Designing a minibinder against a LysR-type helix-turn-helix domain

A tryptophan on one helix is the most distinctive residue of this site, which also presents a tyrosine and several lysines. The target is an HTH lysR-type domain-containing protein from Erysipelothrix, and the binder is a 94-residue minibinder. All structures and outcomes are computed, not measured.

Target sequence: MDLKKLNYFVALVEEGNFTRAARSLSVTQPALSWNVKYLEDVLSTQLVKRSTNGIEITKAGEMLYNGAKELLQEADELKKSVSKVGLQK

Starting binder: SEEEDEDEEEFAEALADALVKNPSLLRLIVRKYGPEVAREFARVLFILAKDEDVKRYSKEDFIELFHEIGYEIGIPDDRIVEALANAFYKYLRQ

Predicted complex (target, then binder):
Amino acid sequence: MDLKKLNYFVALVEEGNFTRAARSLSVTQPALSWNVKYLEDVLSTQLVKRSTNGIEITKAGEMLYNGAKELLQEADELKKSVSKVGLQK
Amino acid sequence: SEEEDEDEEEFAEALADALVKNPSLLRLIVRKYGPEVAREFARVLFILAKDEDVKRYSKEDFIELFHEIGYEIGIPDDRIVEALANAFYKYLRQ
Repeated sequence: MDLKKLNYFVALVEEGNFTRAARSLSVTQPALSWNVKYLEDVLSTQLVKRSTNGIEITKAGEMLYNGAKELLQEADELKKSVSKVGLQK
Repeated sequence: SEEEDEDEEEFAEALADALVKNPSLLRLIVRKYGPEVAREFARVLFILAKDEDVKRYSKEDFIELFHEIGYEIGIPDDRIVEALANAFYKYLRQ
């Protein structure tokens, strides 16, 4: 489970369907679908369900979404902090 | 002969199991890239085989997808990745 796959999942949840999420990430829909299915396999649980109007997030999906947003934000903040130290030197 | 027919059935089952664990493909991957890469590749095949949407993907979509997967799991050789993508694409079209 890596940060790229978490980012893809977060984008899927926020966009509400695969087509818009894939477009926002500049990836193909097969690539997005693969990365989400890989997370489901690794976590041994379903994160999203298909619906006629897009996706429905499961309870496990809600937990992952909230945790992934925090992890991604912390990773970004760490990146900024490390870069700032480099500029000071 | 019956042994050749059994080898063909075993190969067809290994192509179906290439979705999970293909002895000949996995043996090649283990030899070249190690057992961890082979395990990840077997996981890839298993996930894709269960994907109901995968039959709608174009051949080009598969090649692009397998390039991304190969890079991520440690199979950087484009020729090998494309051969694997083509083999799996043909399997899905049976």

The binder's third and fourth helices initially meet around the target's W34. The third also reaches the target's K37, Y38 and D41, and the fourth its K4, K5 and P30.

The first round mutates Y to E at position 71 and E to T at position 72 of the binder's fourth helix. Y71 has no lasting contact, while E72 forms salt bridges with the target's K4 and K5. The variant is predicted to associate more readily and becomes the best design so far. E71 now pairs with K4, and T72 hydrogen-bonds to K5 while lying against W34 and Y38. Together they plausibly preserve charge pairing while covering the aromatic rings.

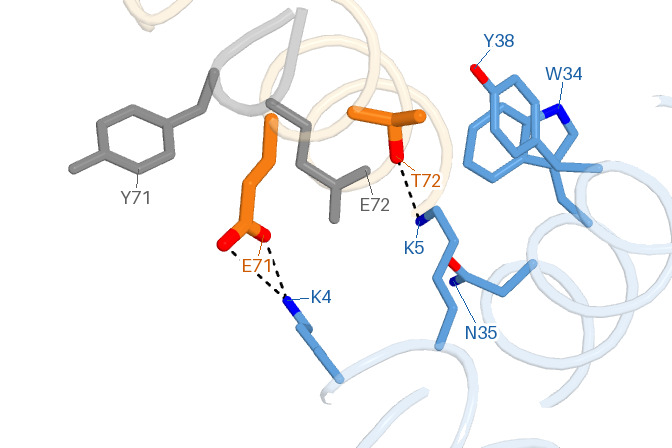
Y71E and E72T near the target's K4, K5, W34, N35 and Y38, with old side chains gray, new ones orange and target residues blue. In every panel, a dashed line is a polar contact in that particular model; a bond that most other predictions lack is treated as absent in the text.

Round two mutates P to T at position 76, a loop residue without persistent target contact. Binding should remain about the same, and proline is retained. Threonine makes no lasting contact either.

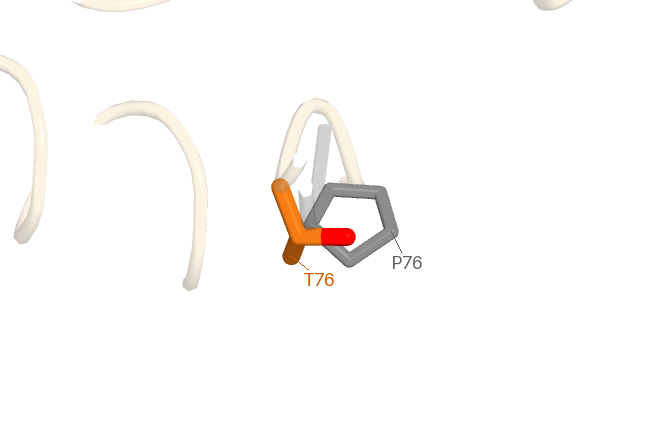
P76T, with no target residue close enough to draw.

Round three combines E to L at position 68 with E to R at position 71. Both glutamates pair with the target's K4, and E68 also touches A31 and hydrogen-bonds to N35. Engineered into the best design so far, these mutations greatly loosen predicted binding. No reliable complex emerges, perhaps because both negative charges facing K4 vanish and a positive one arrives.

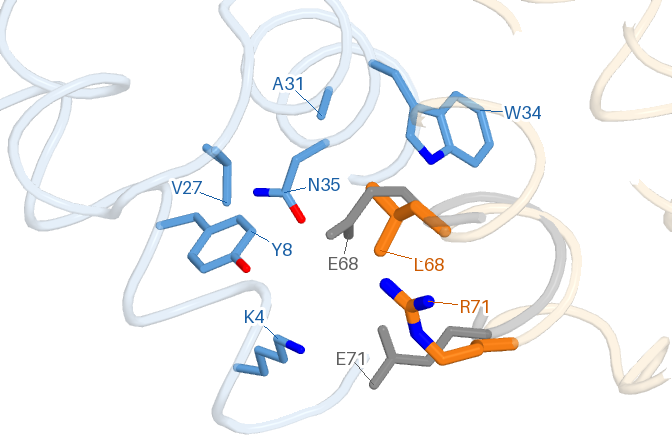
E68L and E71R near the target's K4, Y8, V27, A31, W34 and N35.

Round four mutates L to E at position 48, where the third helix grazes the target's W34. The binder is expected to bind far worse. E48 touches W34 and pairs with K37, but the binder's E40 and R43 lose hold of Y38. The salt bridge may not repay the cost of placing a charge beside the tryptophan.

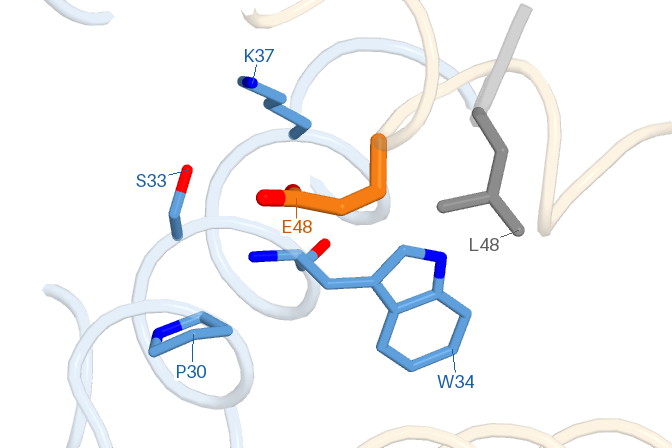
L48E near the target's P30, S33, W34 and K37.

Round five mutates E to F at position 40, a third-helix residue hydrogen-bonded to the target's Y38. The result is probably a much weaker binder. The model cannot place it confidently; phenylalanine cannot make that bond and may be too bulky here.

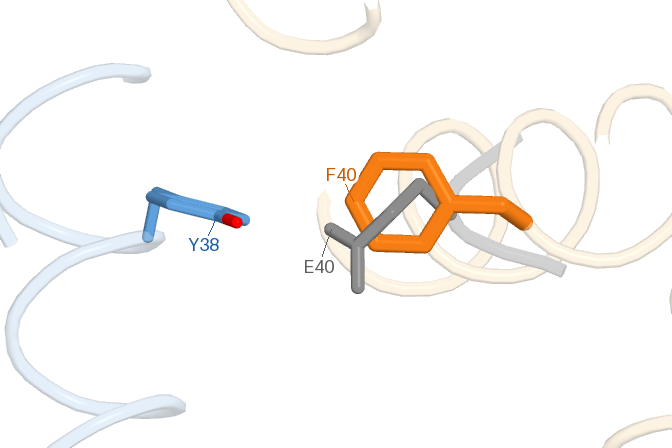
E40F beside the target's Y38.

Round six instead mutates the same Y38 partner from E to A at position 40. This variant is predicted to associate less readily. Alanine makes no lasting contact, and the binder's R43 slips off Y38. Both replacements suggest that glutamate helps seat this design, with added bulk perhaps explaining the larger penalty for phenylalanine.

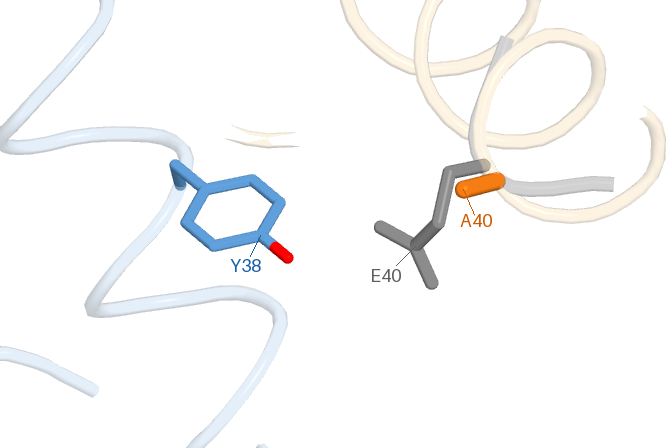
E40A beside the target's Y38.

Round seven mutates R to D at position 43. This third-helix arginine lies against the target's Y38 and forms a salt bridge with D41. With the mutation applied, binding should weaken sharply. Aspartate holds no target residue, probably because it is short and shares the charge of D41.

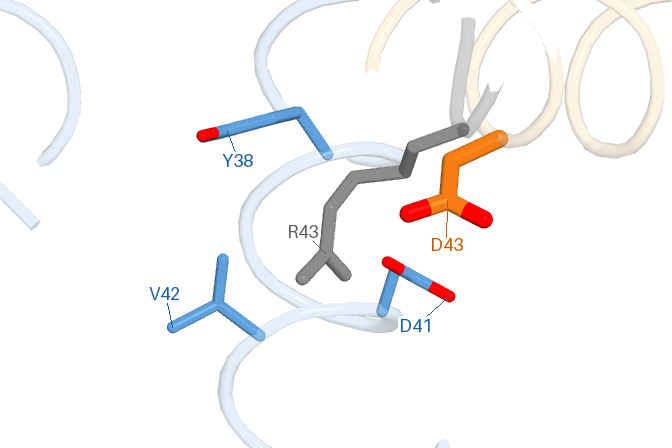
R43D near the target's Y38, D41 and V42.

Round eight combines D to E at position 51 with E to K at position 68. The loop residue D51 pairs with the target's K37, while E68 engages K4, A31 and N35. The mutations greatly loosen modelled binding, leaving no dependable arrangement. Repulsion between the new lysine and K4 is plausible, although the longer acid at 51 may contribute.

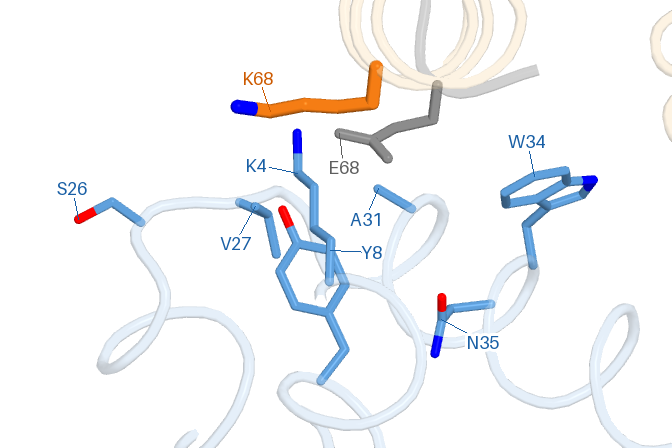
E68K near the target's K4, Y8, S26, V27, A31, W34 and N35.

Round nine mutates D to T at position 51 and E to R at position 71, the respective partners of the target's K37 and K4. The binder is predicted to bind far worse. Its placement is uncertain, but losing acids opposite both lysines offers an explanation that cannot be pinned on either mutation alone.

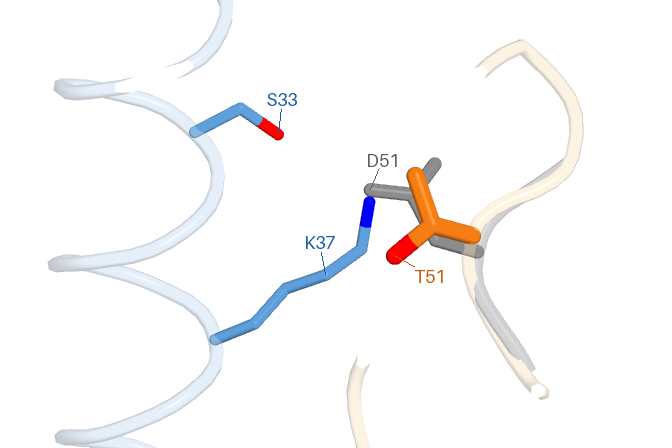
D51T near the target's S33 and K37.

Round ten mutates R to Y at position 43 and I to W at position 47. Both original residues touch the target's Y38 and D41, and I47 also touches K37. This is probably a much weaker binder. Y43 finds no steady partner, while W47 rests on W34 and K37. Neither holds Y38 or D41, suggesting that these rings together fit that patch poorly.

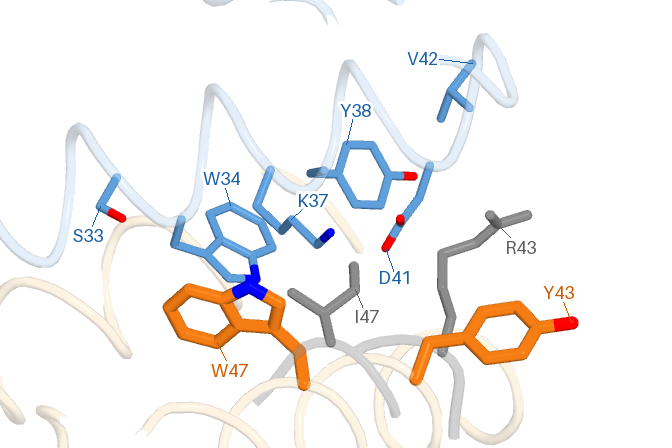
R43Y and I47W near the target's S33, W34, K37, Y38, D41 and V42.

Round eleven combines I to M at position 69 with E to D at position 71. I69 rests on the target's W34, and E71 pairs with K4. The variant is expected to associate less readily. Methionine still touches W34, but aspartate only brushes K4. Its shorter reach may be responsible, though methionine's flexibility could also matter.

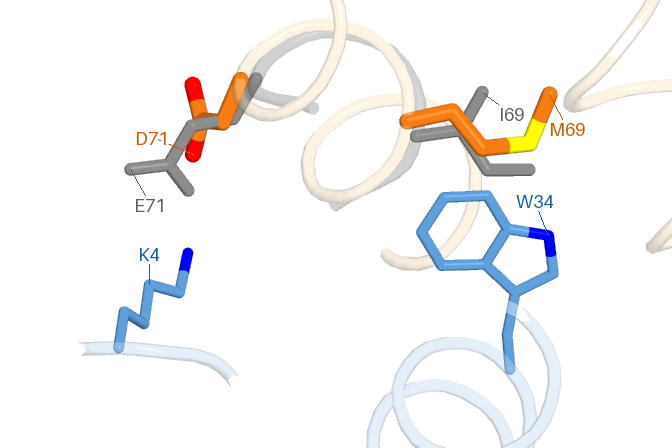
I69M and E71D beside the target's K4 and W34.

Round twelve mutates R to K at position 43, which holds the target's Y38 and D41, and E to L at position 68, which engages K4, A31 and N35. Binding should weaken greatly. No trustworthy complex is obtained. Lysine keeps the charge but lacks arginine's flat, hydrogen-bonding head, and leucine cannot bond to N35, so either could be costly.

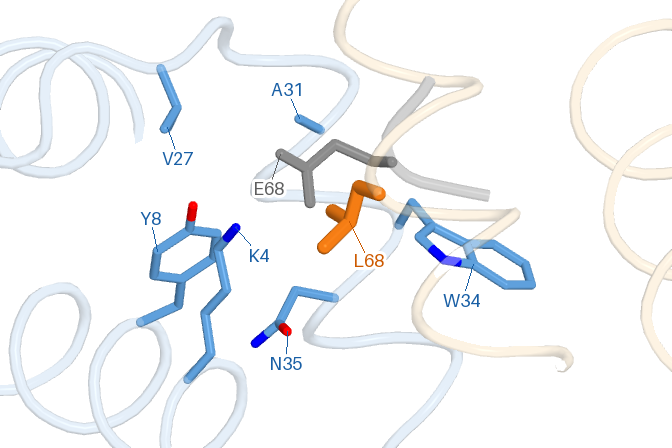
E68L near the target's K4, Y8, V27, A31, W34 and N35.

Round thirteen mutates P to G at position 23, a loop residue without steady target contact, and V to A at position 44, which skims the target's W34. The pair tightens predicted binding and is carried forward. G23 makes no lasting contact, but A44 rests on W34 and hydrogen-bonds to it through the backbone, and the binder's I47 also meets the ring. Alanine probably permits a closer approach, although glycine's share is unknown. The binder's E40 and R43 release Y38, so those contacts appear dispensable in this arrangement.

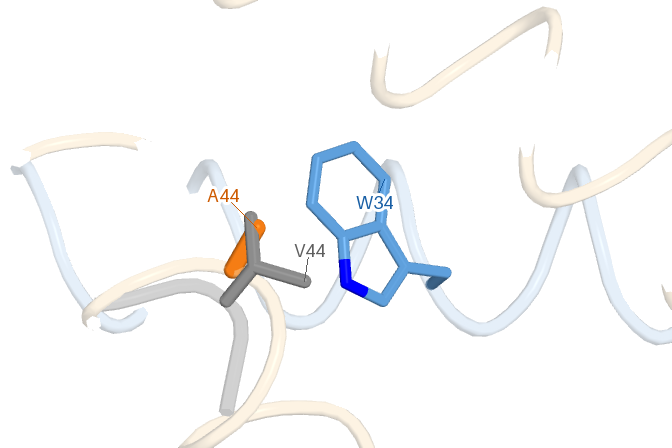
V44A beside the target's W34.

Round fourteen mutates F to H at position 62 and H to E at position 67, fourth-helix residues with no persistent target contact. The binder is predicted to bind worse than the best design so far. Neither new residue engages the target, and E40 and R43 even regain Y38, so the contacts do not explain the loss.

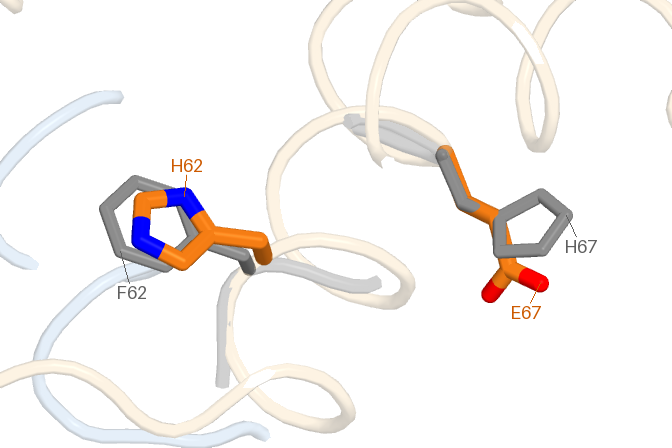
F62H and H67E, with no target residue close enough to draw.

Round fifteen mutates L to V at position 65, where the fourth helix lies on the target's W34. This is probably a stronger binder, and it becomes the best design so far. Valine touches both P30 and W34, while the binder's L48 and E68 now also pack against the tryptophan. The smaller side chain seems to let both helices close around the ring.

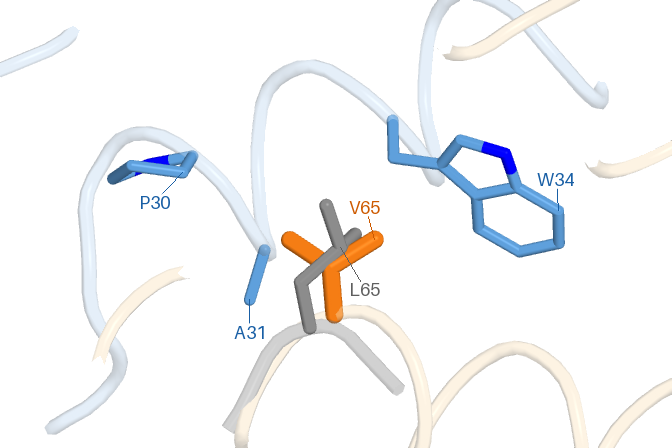
L65V near the target's P30, A31 and W34.

Round sixteen combines V to I at position 54, a loop residue without lasting target contact, with E to S at position 68, which engages the target's K4, W34 and N35. The variant is predicted to associate about as readily and is not adopted. I54 finds no partner, and S68 keeps W34 and the N35 hydrogen bond but loses K4. That salt bridge may be expendable while E71 remains, or offset by the binder's D51 regaining K37 and E64 bonding to the T28 backbone.

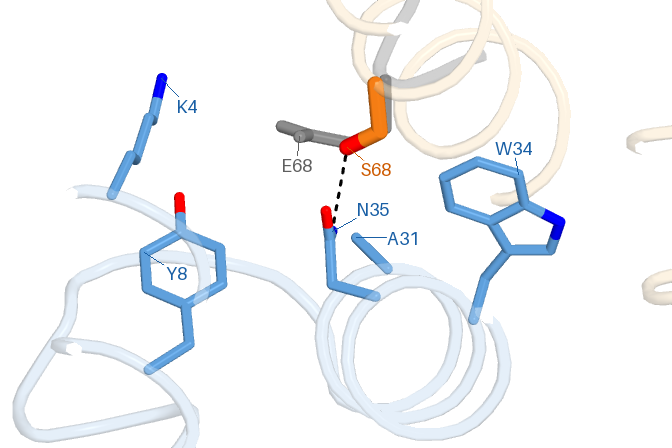
E68S near the target's K4, Y8, A31, W34 and N35.

The best design overall comes from round fifteen and carries P23G, V44A, L65V, Y71E and E72T. It is predicted to bind far better than the starting design, with a confidently modelled interface.

Final binder: SEEEDEDEEEFAEALADALVKNGSLLRLIVRKYGPEVAREFARALFILAKDEDVKRYSKEDFIEVFHEIGETIGIPDDRIVEALANAFYKYLRQ

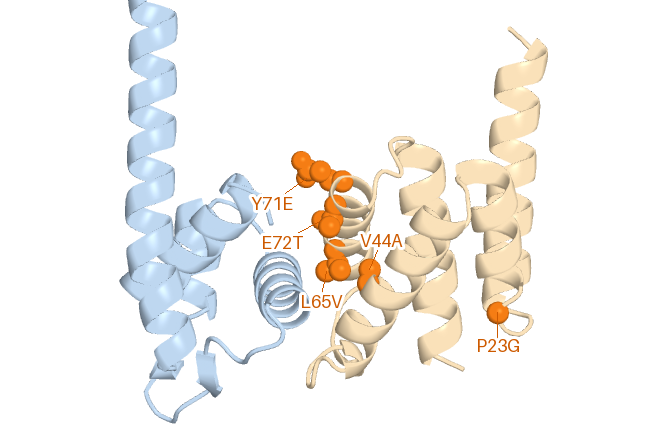
The final complex, with the target pale blue, the binder pale orange and side chains that differ from the start as orange spheres.

The predictions favor a close, nonpolar enclosure of the target's W34, with alanine at binder position 44, valine at 65, and aliphatic residues at 47, 48 and 69. Around it, they favor arginine at 43 for the target's D41, a polar residue at 68 for N35, glutamate at 71 for K4, and threonine at 72 for K5 and the aromatic rings. They disfavor an acid at 43 or 48 and, in the earlier arrangement, phenylalanine or alanine at 40. On the evidence of paired mutations only, they also argue against large rings at 43 and 47, leucine at 68, and positive charges facing the target's K4.